# Side-chain swaps in a minibinder against a DUF2513 domain-containing protein

The starting design is a helical minibinder of 87 residues that rests its first and third helices against a DUF2513 domain-containing protein from Hyphomicrobiales. All structures and changes in binding described here come from computer prediction, and none is a laboratory measurement.

Target sequence: MDLIRELMLKLEAIPLRAGGIFHLEPEDSEISVPGYDADAIAYHLSLINDAGLIDDGGIRPMVGIGFRGFTWEGHDFIDSVRDPEIWKRTSVAVKEVGGFTLDLVKSLAKGFIKKQIEQHTGVQLDL

Starting design: SYYAELLYMIFNFPFNPNFLKDILKFLEDHKDKLSEDDLEQVIEALERKIRKEEKKKGKDSKDAKELKEVKDKVKDILEEKRKRRSQ

Folding the sequences together gives this model.
Amino acid sequence: MDLIRELMLKLEAIPLRAGGIFHLEPEDSEISVPGYDADAIAYHLSLINDAGLIDDGGIRPMVGIGFRGFTWEGHDFIDSVRDPEIWKRTSVAVKEVGGFTLDLVKSLAKGFIKKQIEQHTGVQLDL
Amino acid sequence: SYYAELLYMIFNFPFNPNFLKDILKFLEDHKDKLSEDDLEQVIEALERKIRKEEKKKGKDSKDAKELKEVKDKVKDILEEKRKRRSQ
């Protein structure tokens, strides 16, 4: 679970040019995450792509992924989990539920963001 | 599209033992159907692949040399298209 967030943050940091499609391979330094080997990175990149979080430019290479940027859902996901405090709370809640999907992770993260905004502003947000 | 097929060939180059022959033929056969923007983006993709190959195996690797030959062909096609546009 933490690997998906770290990979999304790594992908966000890639300097994209208009129209360019990057070939990201599991051993590439741009997506290297300490504590995870290339097989784990490859698997989680495929999950991110299959979940529709990235635009692969229509190219499915035999190794790695094509990457042209985030889809709307990808932007929404990474904005939901970017804050480390939100992520910490989300991770705990996911473990307590005993299950994991990217949709569940995003929904929990948005709930904690709403709570944080309400606590700091005193404004109750509509659900 | 011919652009997507080119990138597919480049991204999968290690899995095709006939890569150089196949991609040079593809380029010659379809060069009139590739826009200048397509060709510019293919050059950028090749440059990135060349840098990765050089980091892994050095600047004189056979694979890096083949990718550079493809890049030179794409640049020739791009220059020829720019020349015709200005006439």
């Amino acid at each position: 679970m933490d690997l998906i967030r770290e990979l999304m943050l790594k992908l966000e940091a890639i300097p994209l040019r208009a129209g360019g499609i990057f070939h990201l391979e599991p051993e590439d330094s741009e997506i290297s995450v300490p504590g995870y080997d290339a097989d784990a990175i490859a698997y989680h990149l495929s999950l991110i792509n299959d979940a529709g979080l990235i635009d692969d430019g229509g190219i499915r290479p035999m190794v790695g992924i094509g990457f042209r940027g985030f889809t709307w859902e990808g932007h929404d996901f990474i904005d939901s989990v970017r804050d480390p405090e939100i992520w910490k709370r989300t991770s705990v809640a996911v473990k307590e539920v005993g299950g994991f999907t990217l949709d569940l992770v995003k929904s929990l993260a948005k709930g904690f963001i709403k709570k944080q905004i309400e606590q700091h502003t005193g404004v109750q947000l509509d659900l | 599209s011919y652009y997507a097929e080119l990138l597919y060939m480049i991204f999968n180059f290690p899995f095709n033992p006939n890569f150089l022959k196949d991609i040079l033929k593809f380029l010659e056969d379809h060069k009139d159907k590739l826009s200048e923007d397509d060709l510019e983006q293919v050059i950028e993709a090749l440059e990135r692949k060349i840098r990765k190959e050089e980091k892994k195996k050095g600047k004189d690797s056979k694979d890096a040399k083949e990718l550079k030959e493809v890049k030179d062909k794409v640049k020739d096609i791009l220059e020829e298209k720019r020349k015709r546009r200005s006439q």

Helix 1 of the binder makes mostly nonpolar contacts. Its Leu7 and Phe11 lie against the target's Ile21 and Ile59, and Phe11 also reaches His23. Binder Asn12 and Phe15 cover the target loop from Pro61 to Val63. Helix 3 is more polar, with Arg48, Lys49 and Lys52 hydrogen bonding to the target's His23 and forming salt bridges among its Glu25, Asp28 and Glu30.

Each variant is compared with the parent sequence, meaning the best design up to that point. Swapped positions always belong to the binder.

## L7K

The L7K variant is predicted to bind more weakly. Leu7 in helix 1 touches the target's Ile21 and Ile59, whereas lysine trades that packing for a hydrogen bond to the Ile21 backbone. Binder Lys52 also loses its bond to the backbone of target His23. A charged side chain is probably a poor match for this greasy surface, and the parent sequence keeps leucine.

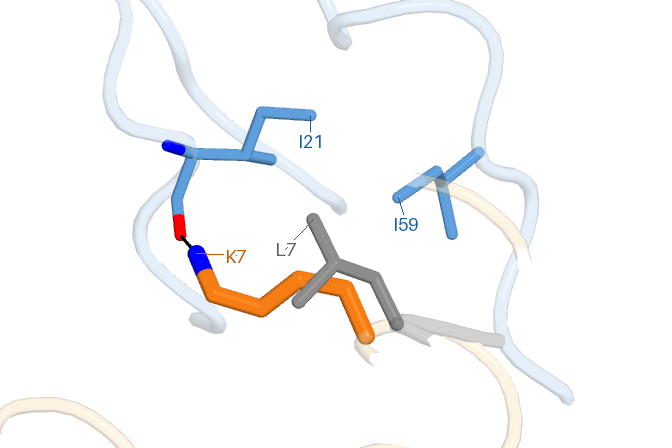
L7K beside target Ile21 and Ile59, with the old side chain in gray, the new one in orange and target residues in blue. Dashes in these pictures mark polar contacts in a single prediction; only those that persist from model to model count as bonds in the text.

## F11D and K49R

Together, F11D and K49R are strongly disfavored by the calculation, which cannot place the binder reliably. In the parent, Phe11 lies against the target's Ile21, His23 and Ile59, while Lys49 engages His23 and Glu25. Arginine preserves the positive charge, so an aspartate among nonpolar groups is the likelier problem, although the swaps are not separated. Neither is kept.

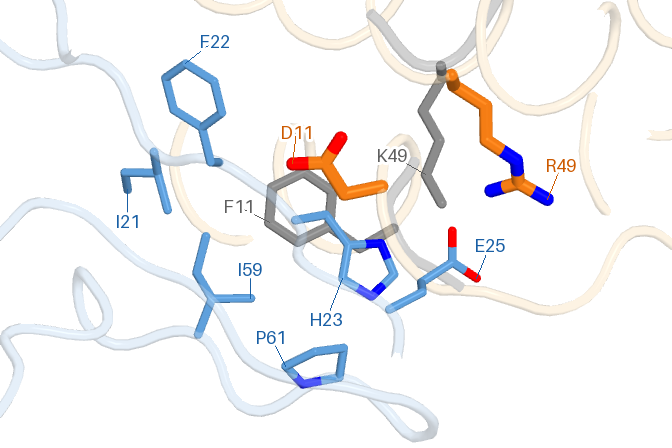
F11D and K49R, laid onto the parent's pose, with target Ile21, His23, Glu25 and Ile59.

## F11A and K75E

The variant carrying F11A and K75E is predicted to bind more tightly. Alanine retains only the contact with target His23. The binder's Leu7 loses its packing with the isoleucines and its Asn12 loses packing with Met62, but its Tyr3 now lies against the target's Gly20 and hydrogen bonds to the Ile21 backbone. Removing the bulky ring may let helix 1 settle differently. Position 75, in helix 4, has no lasting contact with the target as either residue, though an indirect contribution cannot be excluded. Both swaps enter the parent sequence.

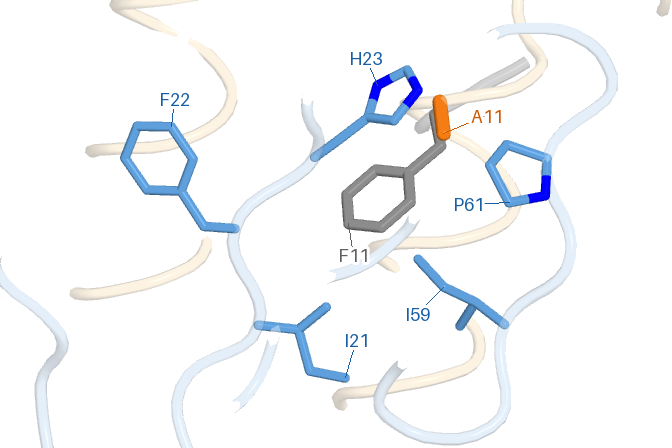
F11A with target Ile21, Phe22, His23, Ile59 and Pro61.

## Y8L

Y8L is predicted to be advantageous. Tyr8 in helix 1 rests on the target's Ile59 and Arg60, while leucine rests on Ile59 and Pro61. The binder's Asn12 also regains its packing with target Met62. A compact aliphatic side chain plausibly fits the isoleucine and proline better than a long aromatic one with a polar tip. Leu8 is carried forward.

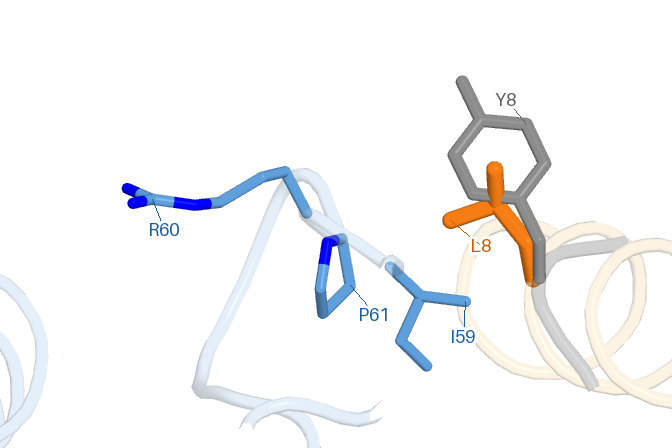
Y8L with target Ile59, Arg60 and Pro61.

## Y3M

With Y3M, the binder is less likely to bind, by the model. Tyr3, near the start of helix 1, covers the target's Gly20 and Ile21 and hydrogen bonds to the Ile21 backbone. Methionine merely grazes Gly19. It offers neither a flat ring nor a hydroxyl, which may explain the loss, and the swap is dropped.

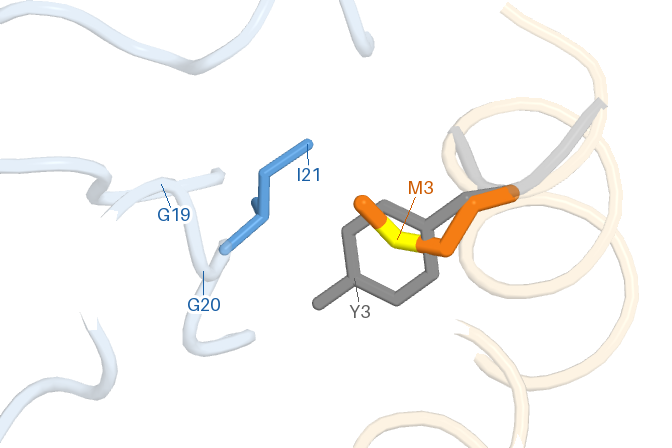
Y3M with target Gly19, Gly20 and Ile21.

## Y3Q

Y3Q is predicted to bind worse than the parent. Glutamine can form hydrogen bonds, yet it too gives up tyrosine's contacts with target Gly20 and Ile21 and only brushes Gly19. Polarity alone therefore seems insufficient, and the shape and reach of the ring probably matter. Tyr3 stays.

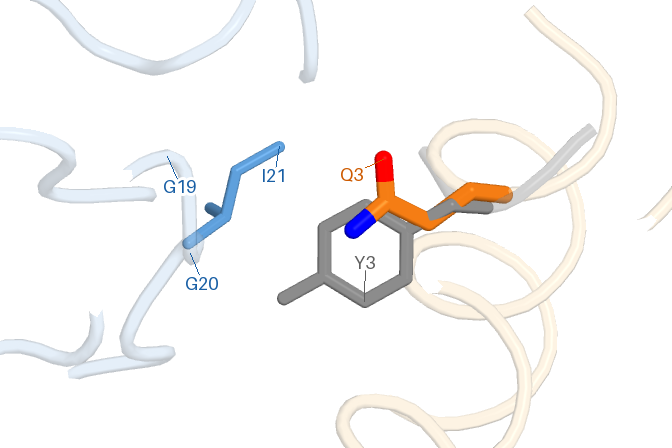
Y3Q with target Gly19, Gly20 and Ile21.

## E40Q and R48Y

The helix 3 swaps E40Q and R48Y are together predicted to be damaging. Gln40 loses the salt bridge that glutamate makes with target Arg17. Tyr48 keeps arginine's contact with Phe22, but replaces the salt bridges to Asp28 and Glu30 and the bond to the His23 backbone with packing and a hydrogen bond at Glu30. Each swap removes a charge that complements the target, so either could be responsible. The parent is unchanged.

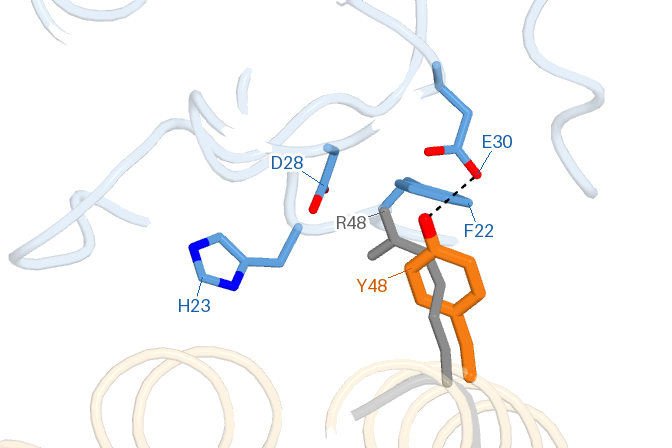
R48Y with target Phe22, His23, Asp28 and Glu30.

## A11G and K52L

Combining A11G with K52L makes the design far less likely to bind, by the model, and no dependable complex emerges. Glycine removes the methyl group that touches target His23 and tends to loosen a helix. Leucine cannot reproduce the salt bridges from Lys52 to the target's Glu25 and Asp28. Both costs are plausible, and neither swap is retained.

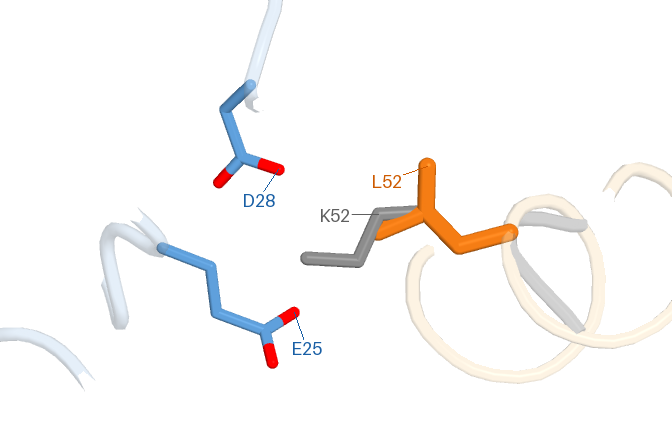
K52L, laid onto the parent's pose, with target Glu25 and Asp28.

## L7I and A11E

The L7I and A11E variant is predicted to bind much more weakly, and its position on the target is uncertain. In this parent, Leu7 only skims target Ile21, and Ala11 sits against His23. Isoleucine is a modest change, whereas glutamate adds both length and charge. The resemblance to the earlier Asp11 variant suggests that acids suit position 11 poorly, but each comes with a second swap. The pair is discarded.

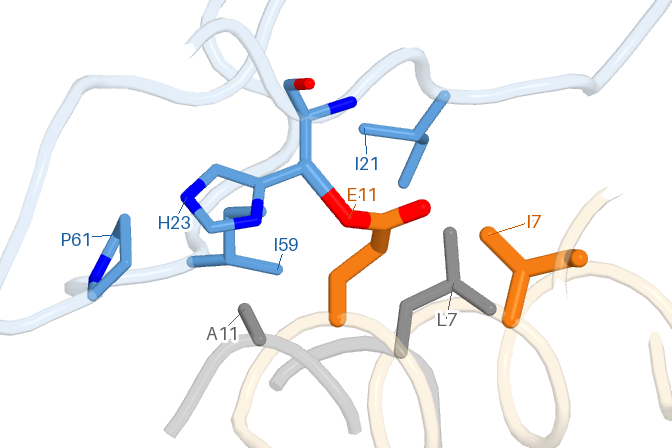
L7I and A11E with target Ile21, His23, Ile59 and Pro61.

## A11N and E40Q

A11N with E40Q is heavily disfavored by the calculation, leaving no trustworthy binding arrangement. Asparagine puts a larger, polar group where alanine meets target His23, and glutamine removes the charge that pairs with Arg17. The earlier variant containing E40Q still docks, which points toward Asn11 as an important part of the loss without proving it. Ala11 and Glu40 remain.

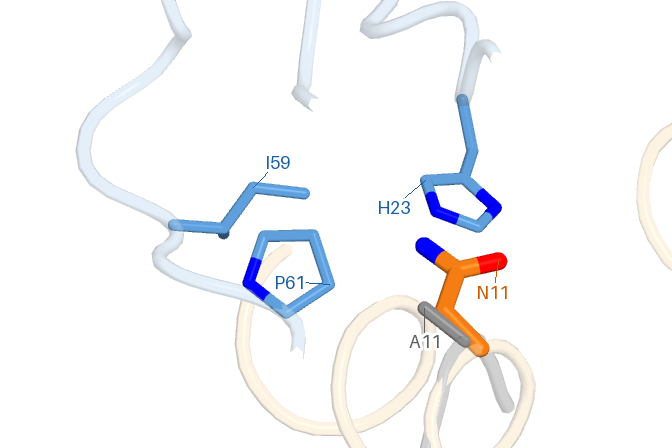
A11N with target His23, Ile59 and Pro61.

## Y3H and F15L

Y3H and F15L together are predicted to bind far worse. His3 makes only glancing contact with target Gly19, in place of tyrosine's hold on Gly20 and Ile21, so a smaller ring appears to be no substitute. Leu15 keeps phenylalanine's contact with Met62 but loses Val63, and the binder's Asn12 no longer packs with Met62. Weakening both ends of the helix 1 contact could explain the size of the drop. Neither swap is adopted.

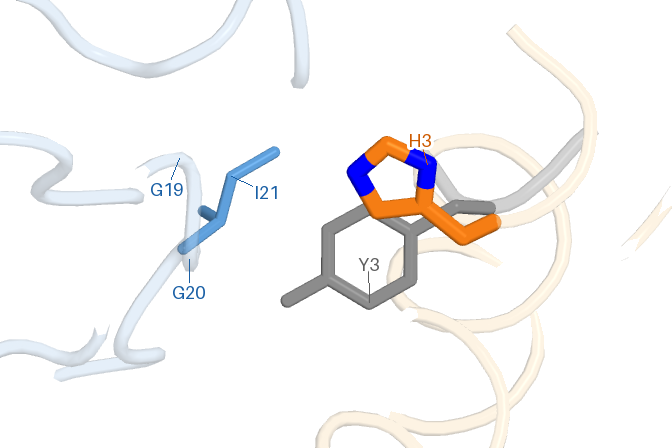
Y3H with target Gly19, Gly20 and Ile21.

## Q41N and E44I

The pair Q41N and E44I is favored by the calculation. Both positions lie in helix 3 and face target Arg17. Gln41 simply rests against that arginine, whereas the shorter Asn41 also hydrogen bonds to it and touches Gly20. Ile44 exchanges glutamate's salt bridge for packing, presumably along the hydrocarbon part of the arginine. Binder Glu40 still supplies an opposite charge, which may make Glu44 dispensable. The gain cannot be assigned to one swap, and both join the parent sequence.

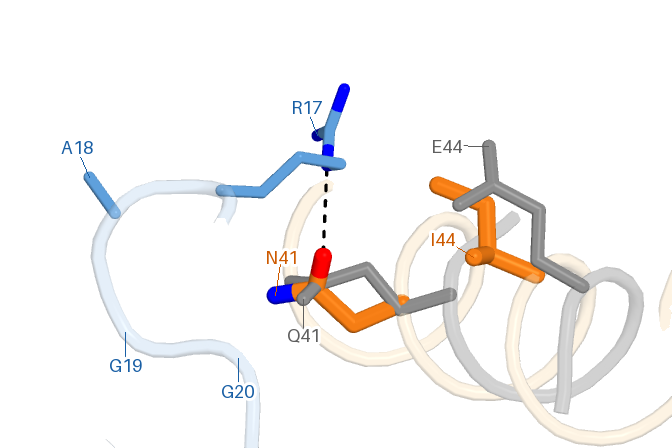
Q41N and E44I with target Arg17, Ala18, Gly19 and Gly20.

## A11F and N41Y

Introducing A11F and N41Y is predicted to be severely damaging. The binder shifts, and neither new ring holds a consistent contact with the target. Ala11's contact with target His23 disappears, as do those of Asn41 with Arg17 and Gly20 and of Tyr3 with Ile21. The added bulk may be incompatible with the parent's fit, although phenylalanine at position 11 does dock in the starting design. The smaller residues stay.

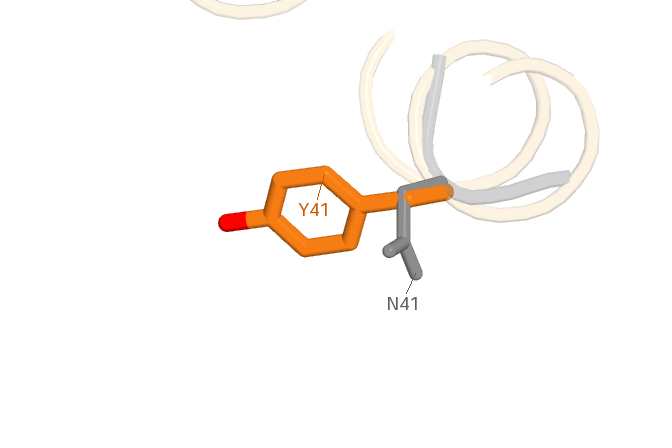
N41Y, with the parent laid onto the variant's pose and no target residue near enough to be drawn.

## F15Y and N41Q

A variant with F15Y and N41Q is predicted to bind more weakly. Tyr15 touches the target's Met62 and Val63 just as phenylalanine does. Gln41 still lies against Arg17, but loses the hydrogen bond to it and the contact with Gly20, bonding to the Ala18 backbone instead. The longer amide is thus the more apparent cause. The parent sequence stands.

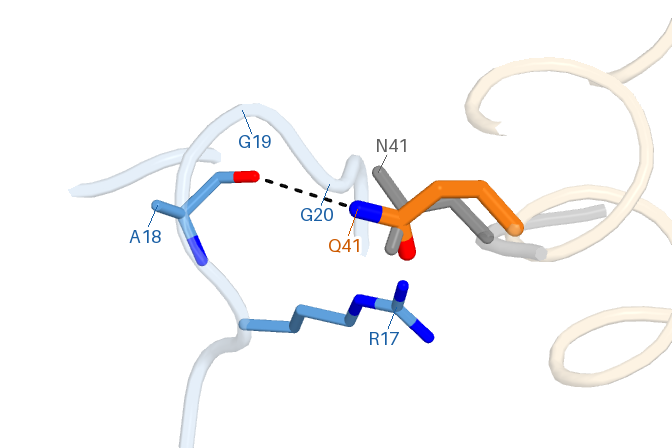
N41Q with target Arg17, Ala18, Gly19 and Gly20.

## A4G and N41A

A4G combined with N41A is much less likely to bind, by the model, which finds no convincing placement. Ala4 in helix 1 lightly touches the target's Ile21, Gly57 and Ile59, and glycine may cost both that contact and some helix stability. Alanine at position 41 lacks the amide that bonds to Arg17. Their separate effects are unknown, and both are set aside.

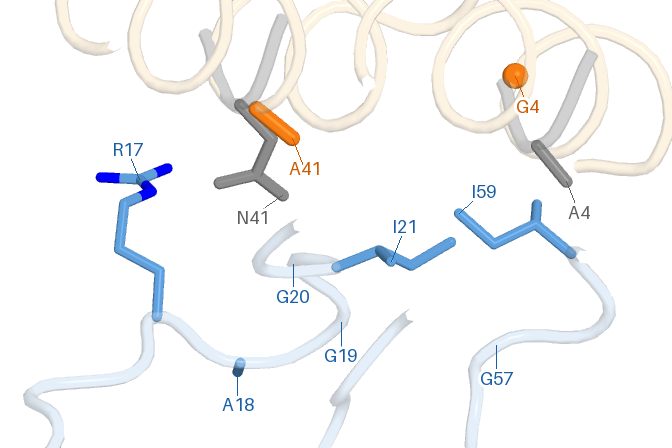
A4G and N41A, laid onto the parent's pose, with target Arg17, Gly20, Ile21, Gly57 and Ile59.

## L8N

L8N is disfavored by the calculation. Asparagine keeps the contact with target Ile59 but moves from Pro61 to Arg60, hydrogen bonding to its backbone. Elsewhere, binder Tyr3 switches its bond from the Ile21 backbone to that of Gly19, and Asn41 loses packing with Arg17. New contacts from binder Leu7 to Ile21 and from Asn12 to Pro61 evidently do not compensate. As with tyrosine, a side chain that meets Arg60 rather than Pro61 fares less well, and leucine is kept.

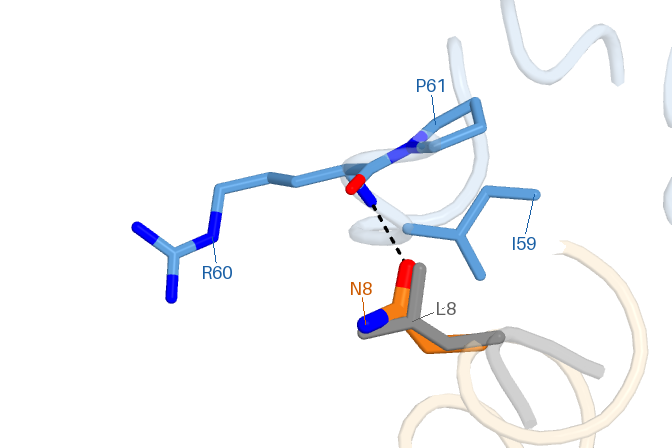
L8N with target Ile59, Arg60 and Pro61.

## F15Y and K56R

F15Y with K56R is predicted to be tolerated, with essentially no change in binding. Tyr15 again preserves the contacts with target Met62 and Val63. In helix 3, Arg56 forms a salt bridge with target Glu25 where lysine has no persistent contact, while binder Ile44 loses its packing with Arg17. These changes may offset each other. The result fits the inference that N41Q drives the loss in the other Tyr15 variant, but the parent is not replaced.

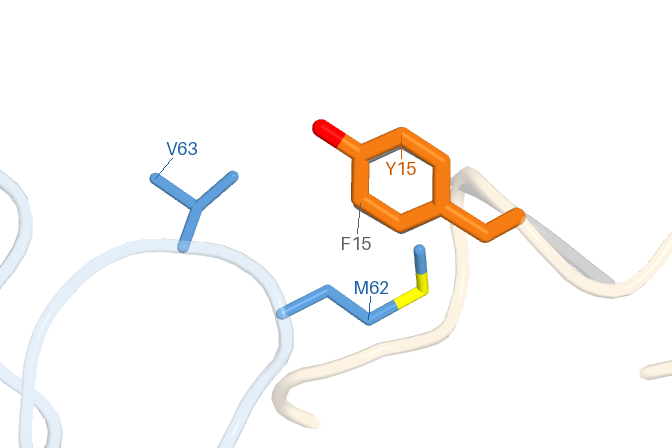
F15Y with target Met62 and Val63.

## The final design

The best design is the variant that introduces Q41N and E44I, which also carries Y8L, F11A and K75E. It is predicted to bind far better than the starting design, and its interface is modelled with confidence.

Final sequence: SYYAELLLMIANFPFNPNFLKDILKFLEDHKDKLSEDDLENVIIALERKIRKEEKKKGKDSKDAKELKEVKDKVEDILEEKRKRRSQ

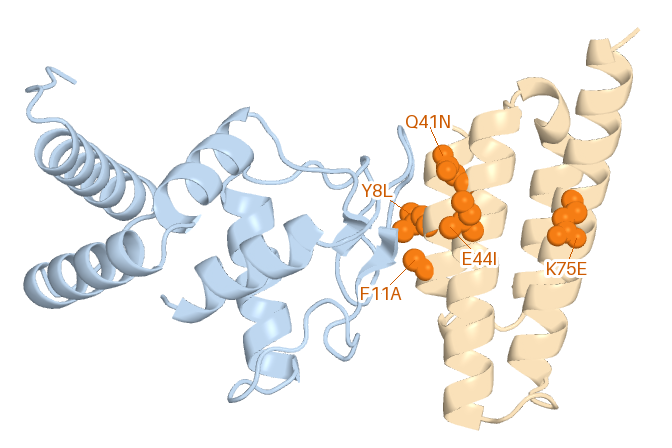
The final complex, with the target in pale blue, the binder in pale orange and side chains that differ from the start as orange spheres.

## What the predictions favor at this target

On helix 1, the predictions favor tyrosine at position 3 against the target's Gly20 and Ile21, and leucine at position 8 against Ile59 and Pro61. These preferences have the clearest support, since single swaps test them. Position 11 appears to need a small nonpolar side chain beside target His23, although every alanine comparison involves a second swap. Binder Asn12 bonds to the Met62 backbone, and an aromatic ring at position 15 covers Met62 and Val63.

On helix 3, the favored arrangement surrounds target Arg17 with an acid at position 40, a short amide at 41 and a nonpolar side chain at 44. Binder Arg48, Lys49 and Lys52 supply positive charge to the target's Glu25, Asp28 and Glu30, with Arg48 and Lys49 also bonding to His23.

The calculations argue against lysine at position 7, asparagine at 8 and replacing Tyr3. Paired swaps add cautions against acidic, polar or bulky residues at 11, glycine in helix 1, replacing Asn41 and neutralizing Glu40, Arg48 or Lys52. An added hydrogen bond or salt bridge does not by itself improve predicted binding, particularly when it comes at the expense of nonpolar packing.